User: The target is a DUF72 domain-containing protein from Myxococcota.

Target sequence: MATRLHIGARELRGELAAYAKRFDYLEVRGLDAQNLRLAPSTATLKRWRKAVPPQFEFGVVAGPNLSALRPGSALDTELEAMLATATTLEARVLLIQTPPSVTPGKLWRDRLAGVLDRLRSEVTTLVWEPTGLWELDEAAAQAKKWGVTLAVDPARDEVPAGSVSYGRLRAIGGTRAFSTAALERIAAKIGERRDAYVIIETTSALKEGKTLRGLLRGTSSKKRGGLGRLIRPRGAPLNVRDDEQEE

Starting minibinder: MSIRELLEALENATPEERAKFLRRNKDRLGRQYGKSPEGREFFRALEAGDDEAAIAILRRILRR

A model of the two together, with the target as the first chain:
């Protein structure tokens, strides 16, 4: 079965129906307990769900108090808003982006575990995106223990194994676009899996999304075996170089 | 990671977490921050284990 691709841009610009013709996925933000009037209303969310086809996915992003794991009414309000939003949008993804103040220490691991436990039964895919002092290997090991998907930047990091990947292609250091070669490396890291989420945050997201979609569709179509063959066309691999020896 | 994000992380980390971070990231931090005098000063403070100096340097950079 081919990988289901969920490619989105940094944010919604213009009409959702037009966005949905170009992208497959939208992260929904704004669930800040101190500013919920600025979040999409229930009426808006219902219109959004109706404006896009069933296969278009939303992911709901935790508000700032929930993400920072600050115990209290604001965290609880944001958790409730997150679940209500996800229900209305039929979202399959909940995303918690922890700020740098959430370190790998026991206090923070315990707090995050508690939040994940409250969310685990409510959604198909629970995604954690750490920042700050978390090393990739440490975060990946912890995400595996929790049974959650670790969000990574595939341009910089390896993509963890698993049926679901969640990638954010950031525009770091003034990156305005990824080269075709970079997108090929990113596609290879994602590989074949059940679901691949990719958020492209450059100003070239439409073009890069089309390119990446073509690369991942081609990889699924050909199976990985075809790539291996291109490297070794001859039957004597020991001392044969590609073109110099081929007389 | 931005300087603002790095400062936030270091301010909230224990001394042990800071030391682990430096040990595992020494080469990357040298490449990332070694291009400016302030960045080299920051890296040397972390390498020396002078966390207060390192944080003060980052705060100074952010105020500019």
């Amino acid at each position: 079965m081919a990988t289901r691709l969920h490619i989105g841009a940094r944010e919604l610009r213009g009409e959702l129906a037009a966005y949905a013709k170009r992208f497959d996925y939208l992260e929904v933000r704004g669930l800040d307990a101190q500013n919920l009037r600025l979040a999409p209303s229930t009426a808006t969310l219902k219109r959004w769900r109706k404006a896009v086809p069933p296969q278009f996915e939303f992911g709901v992003v935790a508000g700032p108090n929930l993400s920072a794991l600050r115990p209290g009414s604001a965290l609880d309000t944001e958790l409730e808003a997150m679940l209500a939003t996800a229900t209305t949008l039929e979202a399959r993804v909940l995303l918690i982006q922890t700020p740098p103040s959430v370190t790998p220490g026991k206090l923070w691991r315990d707090r995050l575990a508690g939040v994940l436990d409250r969310l685990r039964s409510e959604v198909t895919t629970l995604v954690w995106e750490p920042t700050g002092l978390w090393e990739l290997d440490e975060a990946a090991a912890q995400a595996k223990k929790w049974g959650v998907t670790l969000a990574v930047d595939p341009a910089r990091d390896e993509v963890p194994a698993g049926s679901v990947s969640y990638g954010r292609l950031r525009a770091i250091g003034g990156t305005r676009a990824f080269s075709t070669a970079a997108l090929e490396r990113i596609a290879a890291k994602i590989g074949e899996r059940r679901d691949a989420y990719v958020i492209i945050e450059t100003t070239s997201a439409l073009k890069e999304g089309k390119t990446l979609r073509g690369l991942l569709r081609g990889t699924s179509s050909k199976k990985r075996g075809g790539l291996g063959r291109l490297i070794r066309p001859r039957g004597a691999p020991l001392n044969v170089r590609d073109d110099e020896q081929e007389e | 990671m931005s300087i603002r994000e790095l400062l936030e992380a270091l301010e909230n980390a224990t001394p042990e977490e800071r030391a682990k971070f430096l040990r595992r990231n020494k080469d990357r931090l040298g490449r990332q921050y070694g291009k400016s005098p302030e960045g080299r000063e920051f890296f040397r403070a972390l390498e020396a284990g002078d966390d207060e100096a390192a944080i003060a340097i980052l705060r100074r950079i952010l105020r500019r």

All structures and effects on binding here are computational predictions, not measurements. What does E17→D/N25→H do to the binder?

Expert: It is predicted to improve binding greatly and becomes the running best. The starting design has no reliable placement on the target. Now the binder's second helix makes hydrogen bonds, from D17 to the backbone of target G105 and from H25 to target E135. These may anchor the helix, though neither substitution can be credited alone.

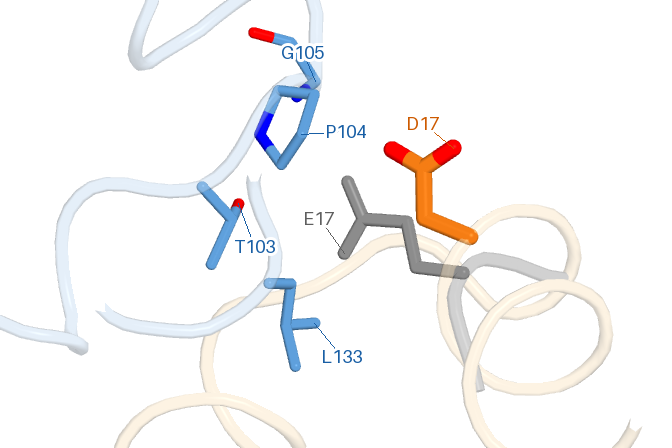
Binder E17→D, with the old side chain gray and the new one orange, near target T103, P104, G105 and L133 in blue. These views use one predicted model apiece and draw its polar contacts as dashes; only those that persist from model to model count as bonds in the text.

User: Building on that, what about E8→Q/N12→A/K35→L?

Expert: Predicted binding is much weaker, with no dependable pose. In the running best, binder E8 hydrogen-bonds to target S101, and N12, also in the first helix, rests against target S101 and W108. Alanine would offer less surface there. Binder K35, in a loop, has no lasting target contact to lose.

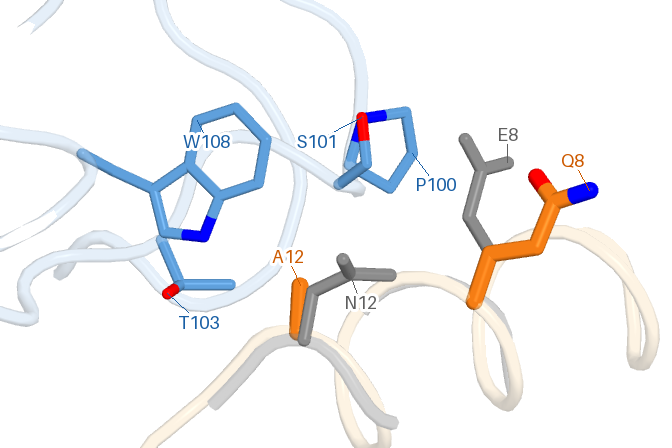
N12→A/E8→Q overlaid on the earlier pose, near target P100, S101, T103 and W108.

User: And E5→V/E8→Q?

Expert: This step is predicted to impair binding severely. Binder E5 lies against target P100 and E8 bonds to target S101, but the variant has no clear placement. Valine's poor fit to helices may contribute.

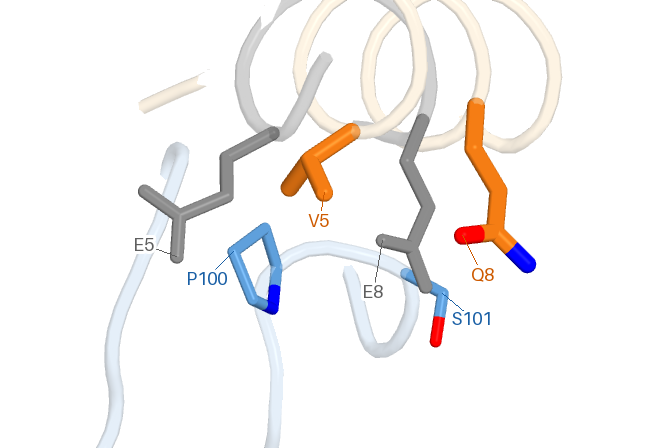
E5→V/E8→Q beside target P100 and S101.

User: How does E5→D/E8→M/F21→Y fare?

Expert: Predicted binding is stronger, and all three substitutions join the running best. Binder D5 still meets target P100, and Y21 sits against target L133 as phenylalanine does. M8 gives up the hydrogen bond to target S101 but covers both P100 and S101. A flexible nonpolar chain plausibly suits the proline ring, although its effect is not isolated.

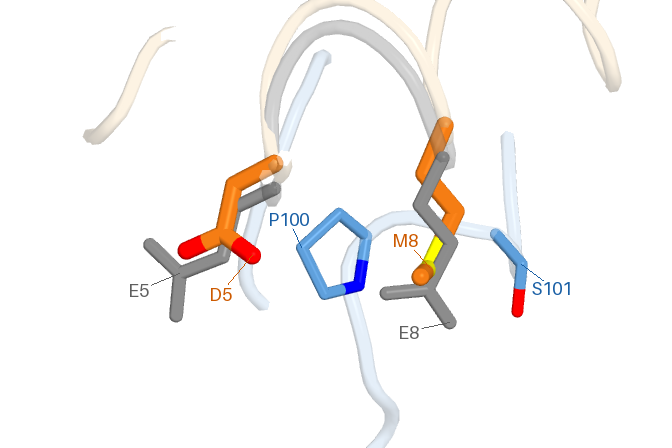
E5→D/E8→M beside target P100 and S101.

User: What happens with M1→Y/R24→F?

Expert: Binding is predicted to be far weaker, and the pose becomes uncertain. Binder M1, at the chain's start, touches target G132, while R24 in the second helix forms a salt bridge with target E135. Phenylalanine cannot supply that charge pairing, which may be part of the cost.

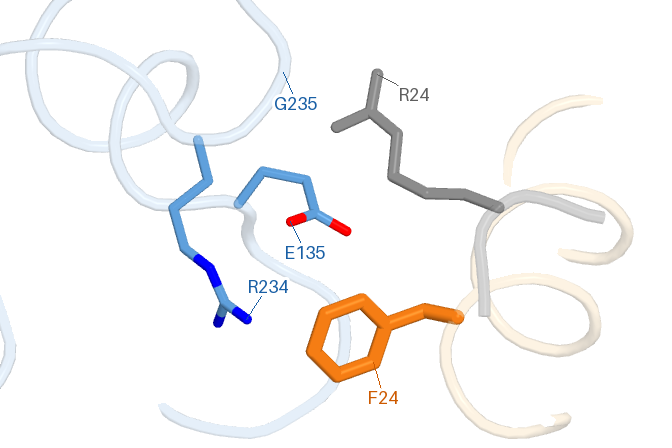
R24→F overlaid on the earlier pose, near target E135, R234 and G235.

User: What about L22→A/L62→V?

Expert: The pair is predicted to improve binding and is carried into the running best. Neither position, in the binder's second and fourth helices, contacts the target steadily before or after. Elsewhere, binder D17 gains contact with target P104, and binder L10 loses contact with target L133. Smaller side chains may let the helices settle differently, but the contacts give no direct explanation.

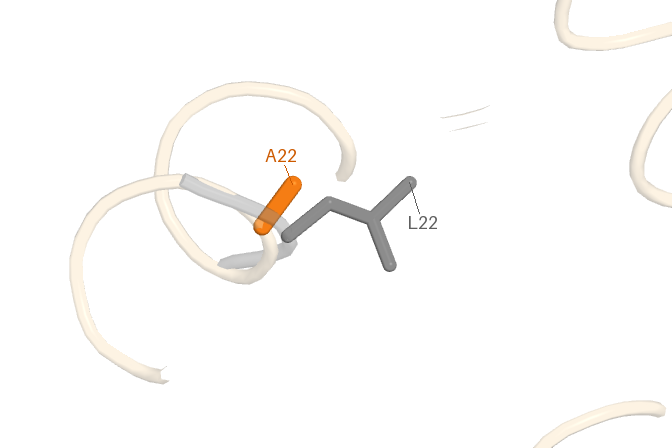
L22→A, with no target residue close enough to draw.

User: What does M1→W/M8→L do?

Expert: It is predicted to impair binding sharply, leaving no convincing pose. Binder M1 lies against target G132, and M8 against target P100 and S101. Tryptophan may be too bulky, or branched leucine may lack methionine's reach.

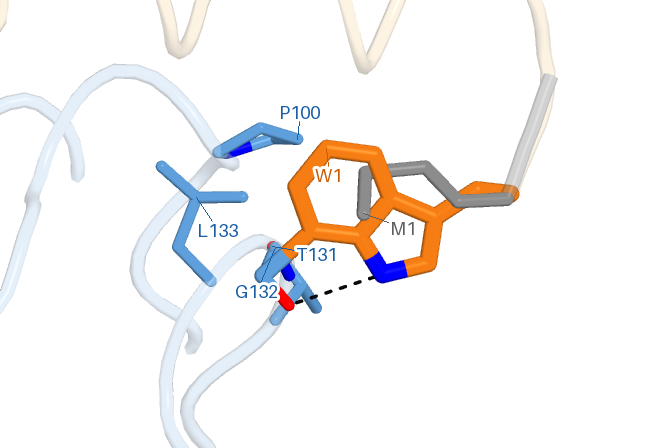
M1→W near target P100, T131, G132 and L133.

User: And M8→W/A13→S?

Expert: Predicted binding falls a long way, and the placement is unreliable. A large, rigid ring may not fit where binder M8 meets target P100 and S101. Serine also adds polarity where A13, in a binder loop, touches target T103.

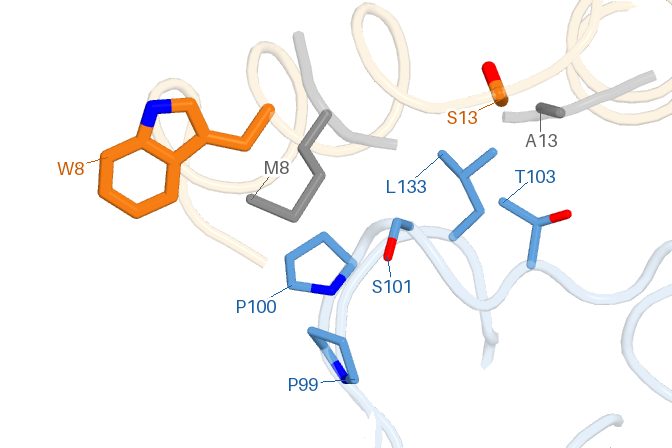
M8→W/A13→S near target P99, P100, S101 and T103.

User: How about D5→R/N12→D/D17→R?

Expert: This gives much weaker predicted binding and no settled pose. In the running best, binder D5 meets target P100, N12 meets target S101 and W108, and D17 bonds to the backbone of target G105. Aspartate can accept a hydrogen bond from a backbone amide and arginine's side chain cannot, which is one possible cause.

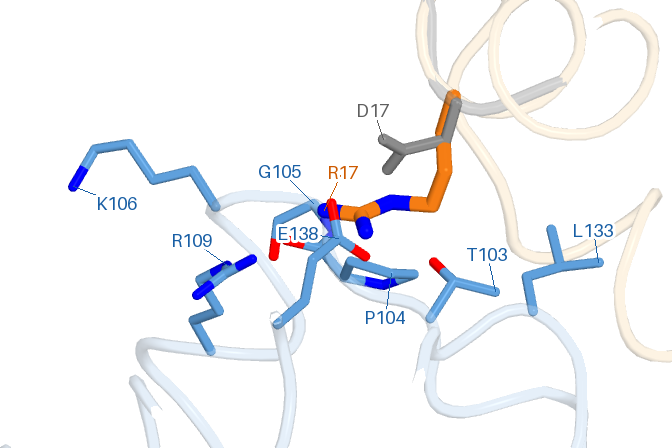
D17→R overlaid on the earlier pose, near target P104, G105, K106 and R109.

User: What comes of M1→A/N12→L?

Expert: The step is predicted to impair binding heavily, with no trustworthy placement. Alanine shortens the side chain touching target G132. Leucine is close to asparagine in size but lacks its amide, so it may be less suited to the partly polar site at target S101 and W108.

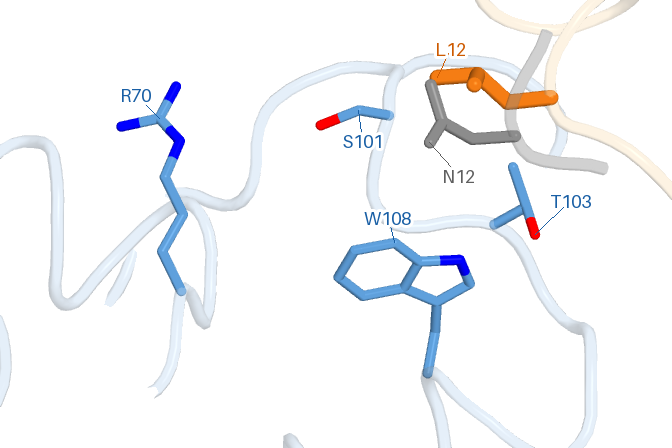
N12→L near target R70, S101, T103 and W108.

User: And N12→Y/Y21→W?

Expert: Predicted binding is far weaker, and no clear pose emerges. Both substitutions enlarge binder residues already in contact, N12 with target S101 and W108, and Y21 with target L133. Crowding at either site could be responsible.

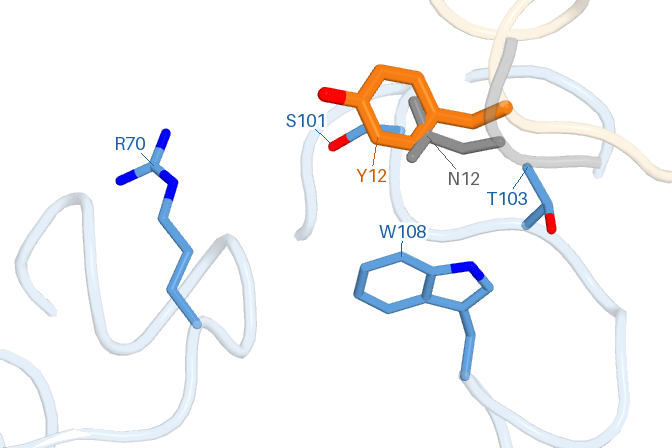
N12→Y near target R70, S101, T103 and W108.

User: What is the effect of D17→G/K20→R/H25→M?

Expert: A large loss of binding is predicted, along with an uncertain pose. Glycine removes the side chain that bonds to target G105, and methionine is a poor replacement for histidine's hydrogen bond to target E135. Arginine keeps the charge behind binder K20's salt bridge with target E138, so it seems the mildest change, though it is not tested alone.

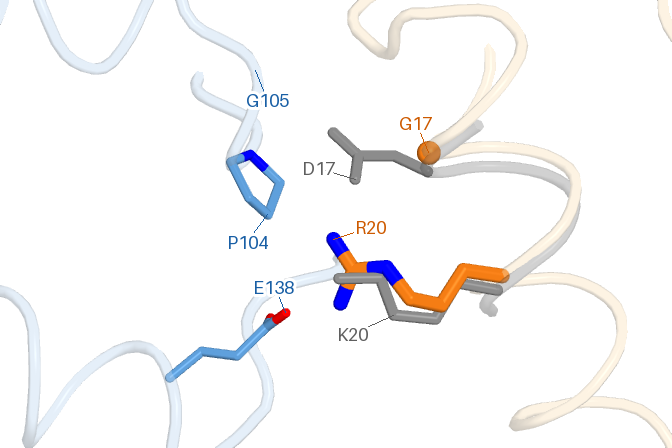
D17→G/K20→R overlaid on the earlier pose, near target P104, G105 and E138.

User: What about M1→V/N12→G?

Expert: These are predicted to impair binding greatly, and the binder has no definite placement. Valine has less reach toward target G132. Glycine removes the side chain lying against target S101 and W108, and may loosen the helix where binder N12's backbone hydrogen-bonds to target T103 and W108.

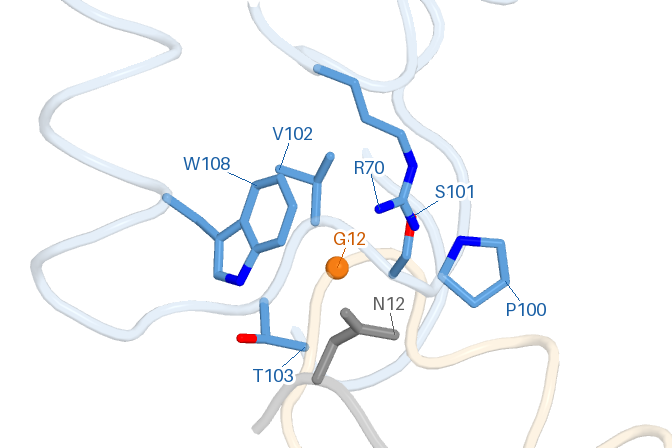
N12→G overlaid on the earlier pose, near target S101, T103 and W108.

User: How does N12→R/R24→D turn out?

Expert: Predicted binding drops steeply, without a reliable pose. In the running best, binder R24 lies along target E135 and now forms its salt bridge with target D137, so aspartate would probably be repelled. Arginine may also be too long for binder N12's place beside target W108.

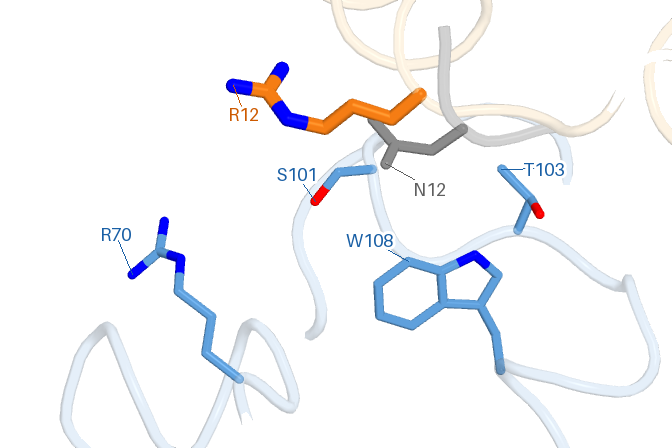
N12→R near target R70, S101, T103 and W108.

User: And M1→G/L6→E?

Expert: Much weaker binding is predicted, and the placement is unresolved. Glycine strips away the side chain meeting target G132. Binder L6, in the first helix, only grazes target L133, but a charge there could disturb that nonpolar contact or the binder's own fold.

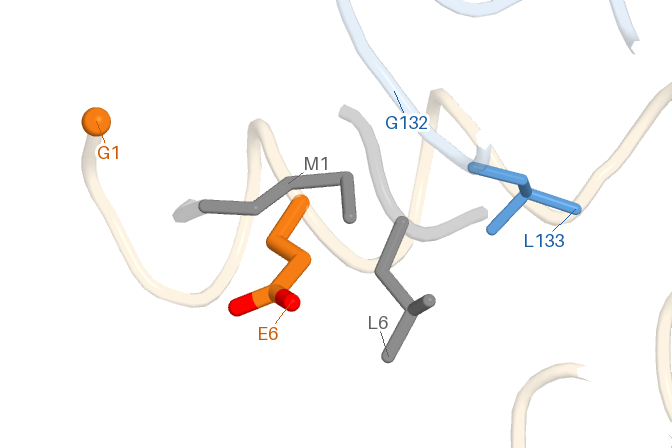
M1→G/L6→E overlaid on the earlier pose, near target G132 and L133.

User: What does D5→E/M8→Q/D17→E give?

Expert: It is predicted to impair binding severely, although a pose remains. Binder E5 still meets target P100, and E17 keeps the contacts with target P104 and G105 while adding a hydrogen bond to target T103. However, Q8 only brushes target P99, P100 and S101. Binder N12 also loses its backbone bonds to target T103 and W108 and its packing against W108. The looser first helix seems to outweigh the added bond.

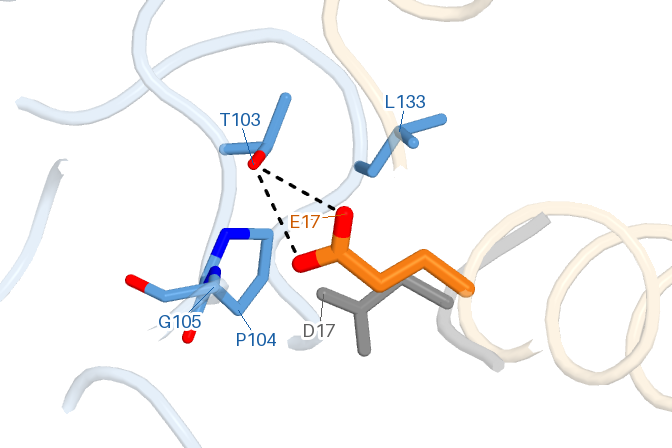
D17→E near target T103, P104, G105 and L133.

User: What about N12→E/A13→P?

Expert: Predicted binding is far weaker, with no credible pose. Glutamate adds length and charge beside target S101 and W108. Proline, replacing the alanine against target T103, could distort the neighboring binder backbone that bonds to target T103 and W108.

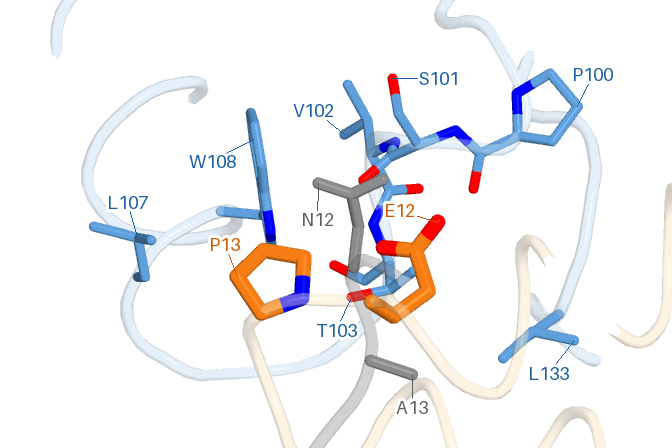
N12→E/A13→P overlaid on the earlier pose, near target S101, T103 and W108.

User: And N12→L/K20→E?

Expert: This step is predicted to impair binding greatly, leaving the pose in doubt. Leucine removes the amide beside target S101 and W108. Glutamate reverses the charge that pairs binder K20 with target E138, probably turning attraction into repulsion.

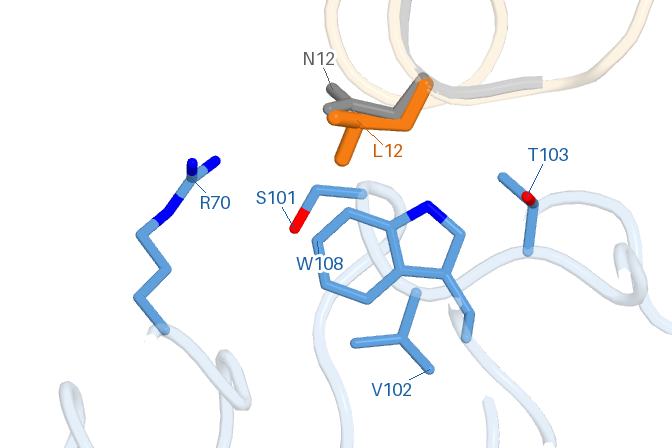
N12→L overlaid on the earlier pose, near target R70, S101, T103 and W108.

User: Which design is best overall, and what does this target want from a binder?

Expert: The best carries E5→D/E8→M/E17→D/F21→Y/L22→A/N25→H/L62→V, and its predicted binding is far stronger than the starting design's, with a confidently modelled interface.

Final sequence: MSIRDLLMALENATPEDRAKYARRHKDRLGRQYGKSPEGREFFRALEAGDDEAAIAILRRIVRR

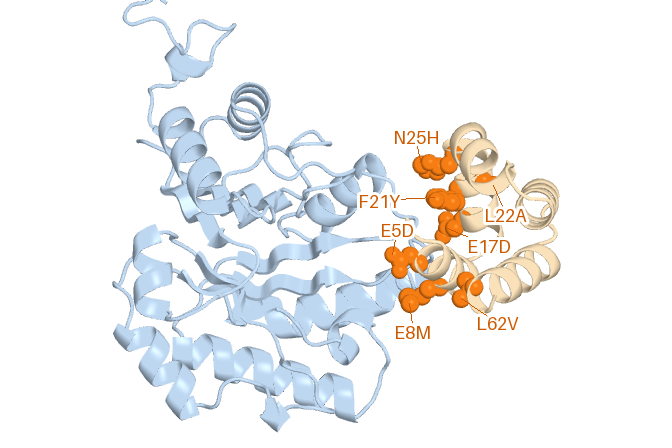
The whole final complex, with the target pale blue, the binder pale orange and side chains that differ from the start as orange spheres.

The predictions favor a close fit along the binder's first helix and the loop after it. Flexible, nonpolar M8 covers target P100 and S101, with D5 also against P100. Small A9 meets target P100 and L133, and A13 meets target T103. Compact, neutral N12 rests on target S101 and W108 while its backbone bonds to target T103 and W108. At the binder's tip, M1 reaches target G132.

On the second helix, they favor short, acidic D17 at the backbone of target G105 and aromatic Y21 against target L133. The target's acidic patch is matched by positive or hydrogen-bonding side chains: binder K20 with target E138, R24 with target D137, and H25 with target E135.

The predictions disfavor acidic residues facing that patch, extra bulk at the close contacts, and replacing binder M1, M8 or N12. Every step combines substitutions, so these preferences are inferences about each position, and none is shown in isolation.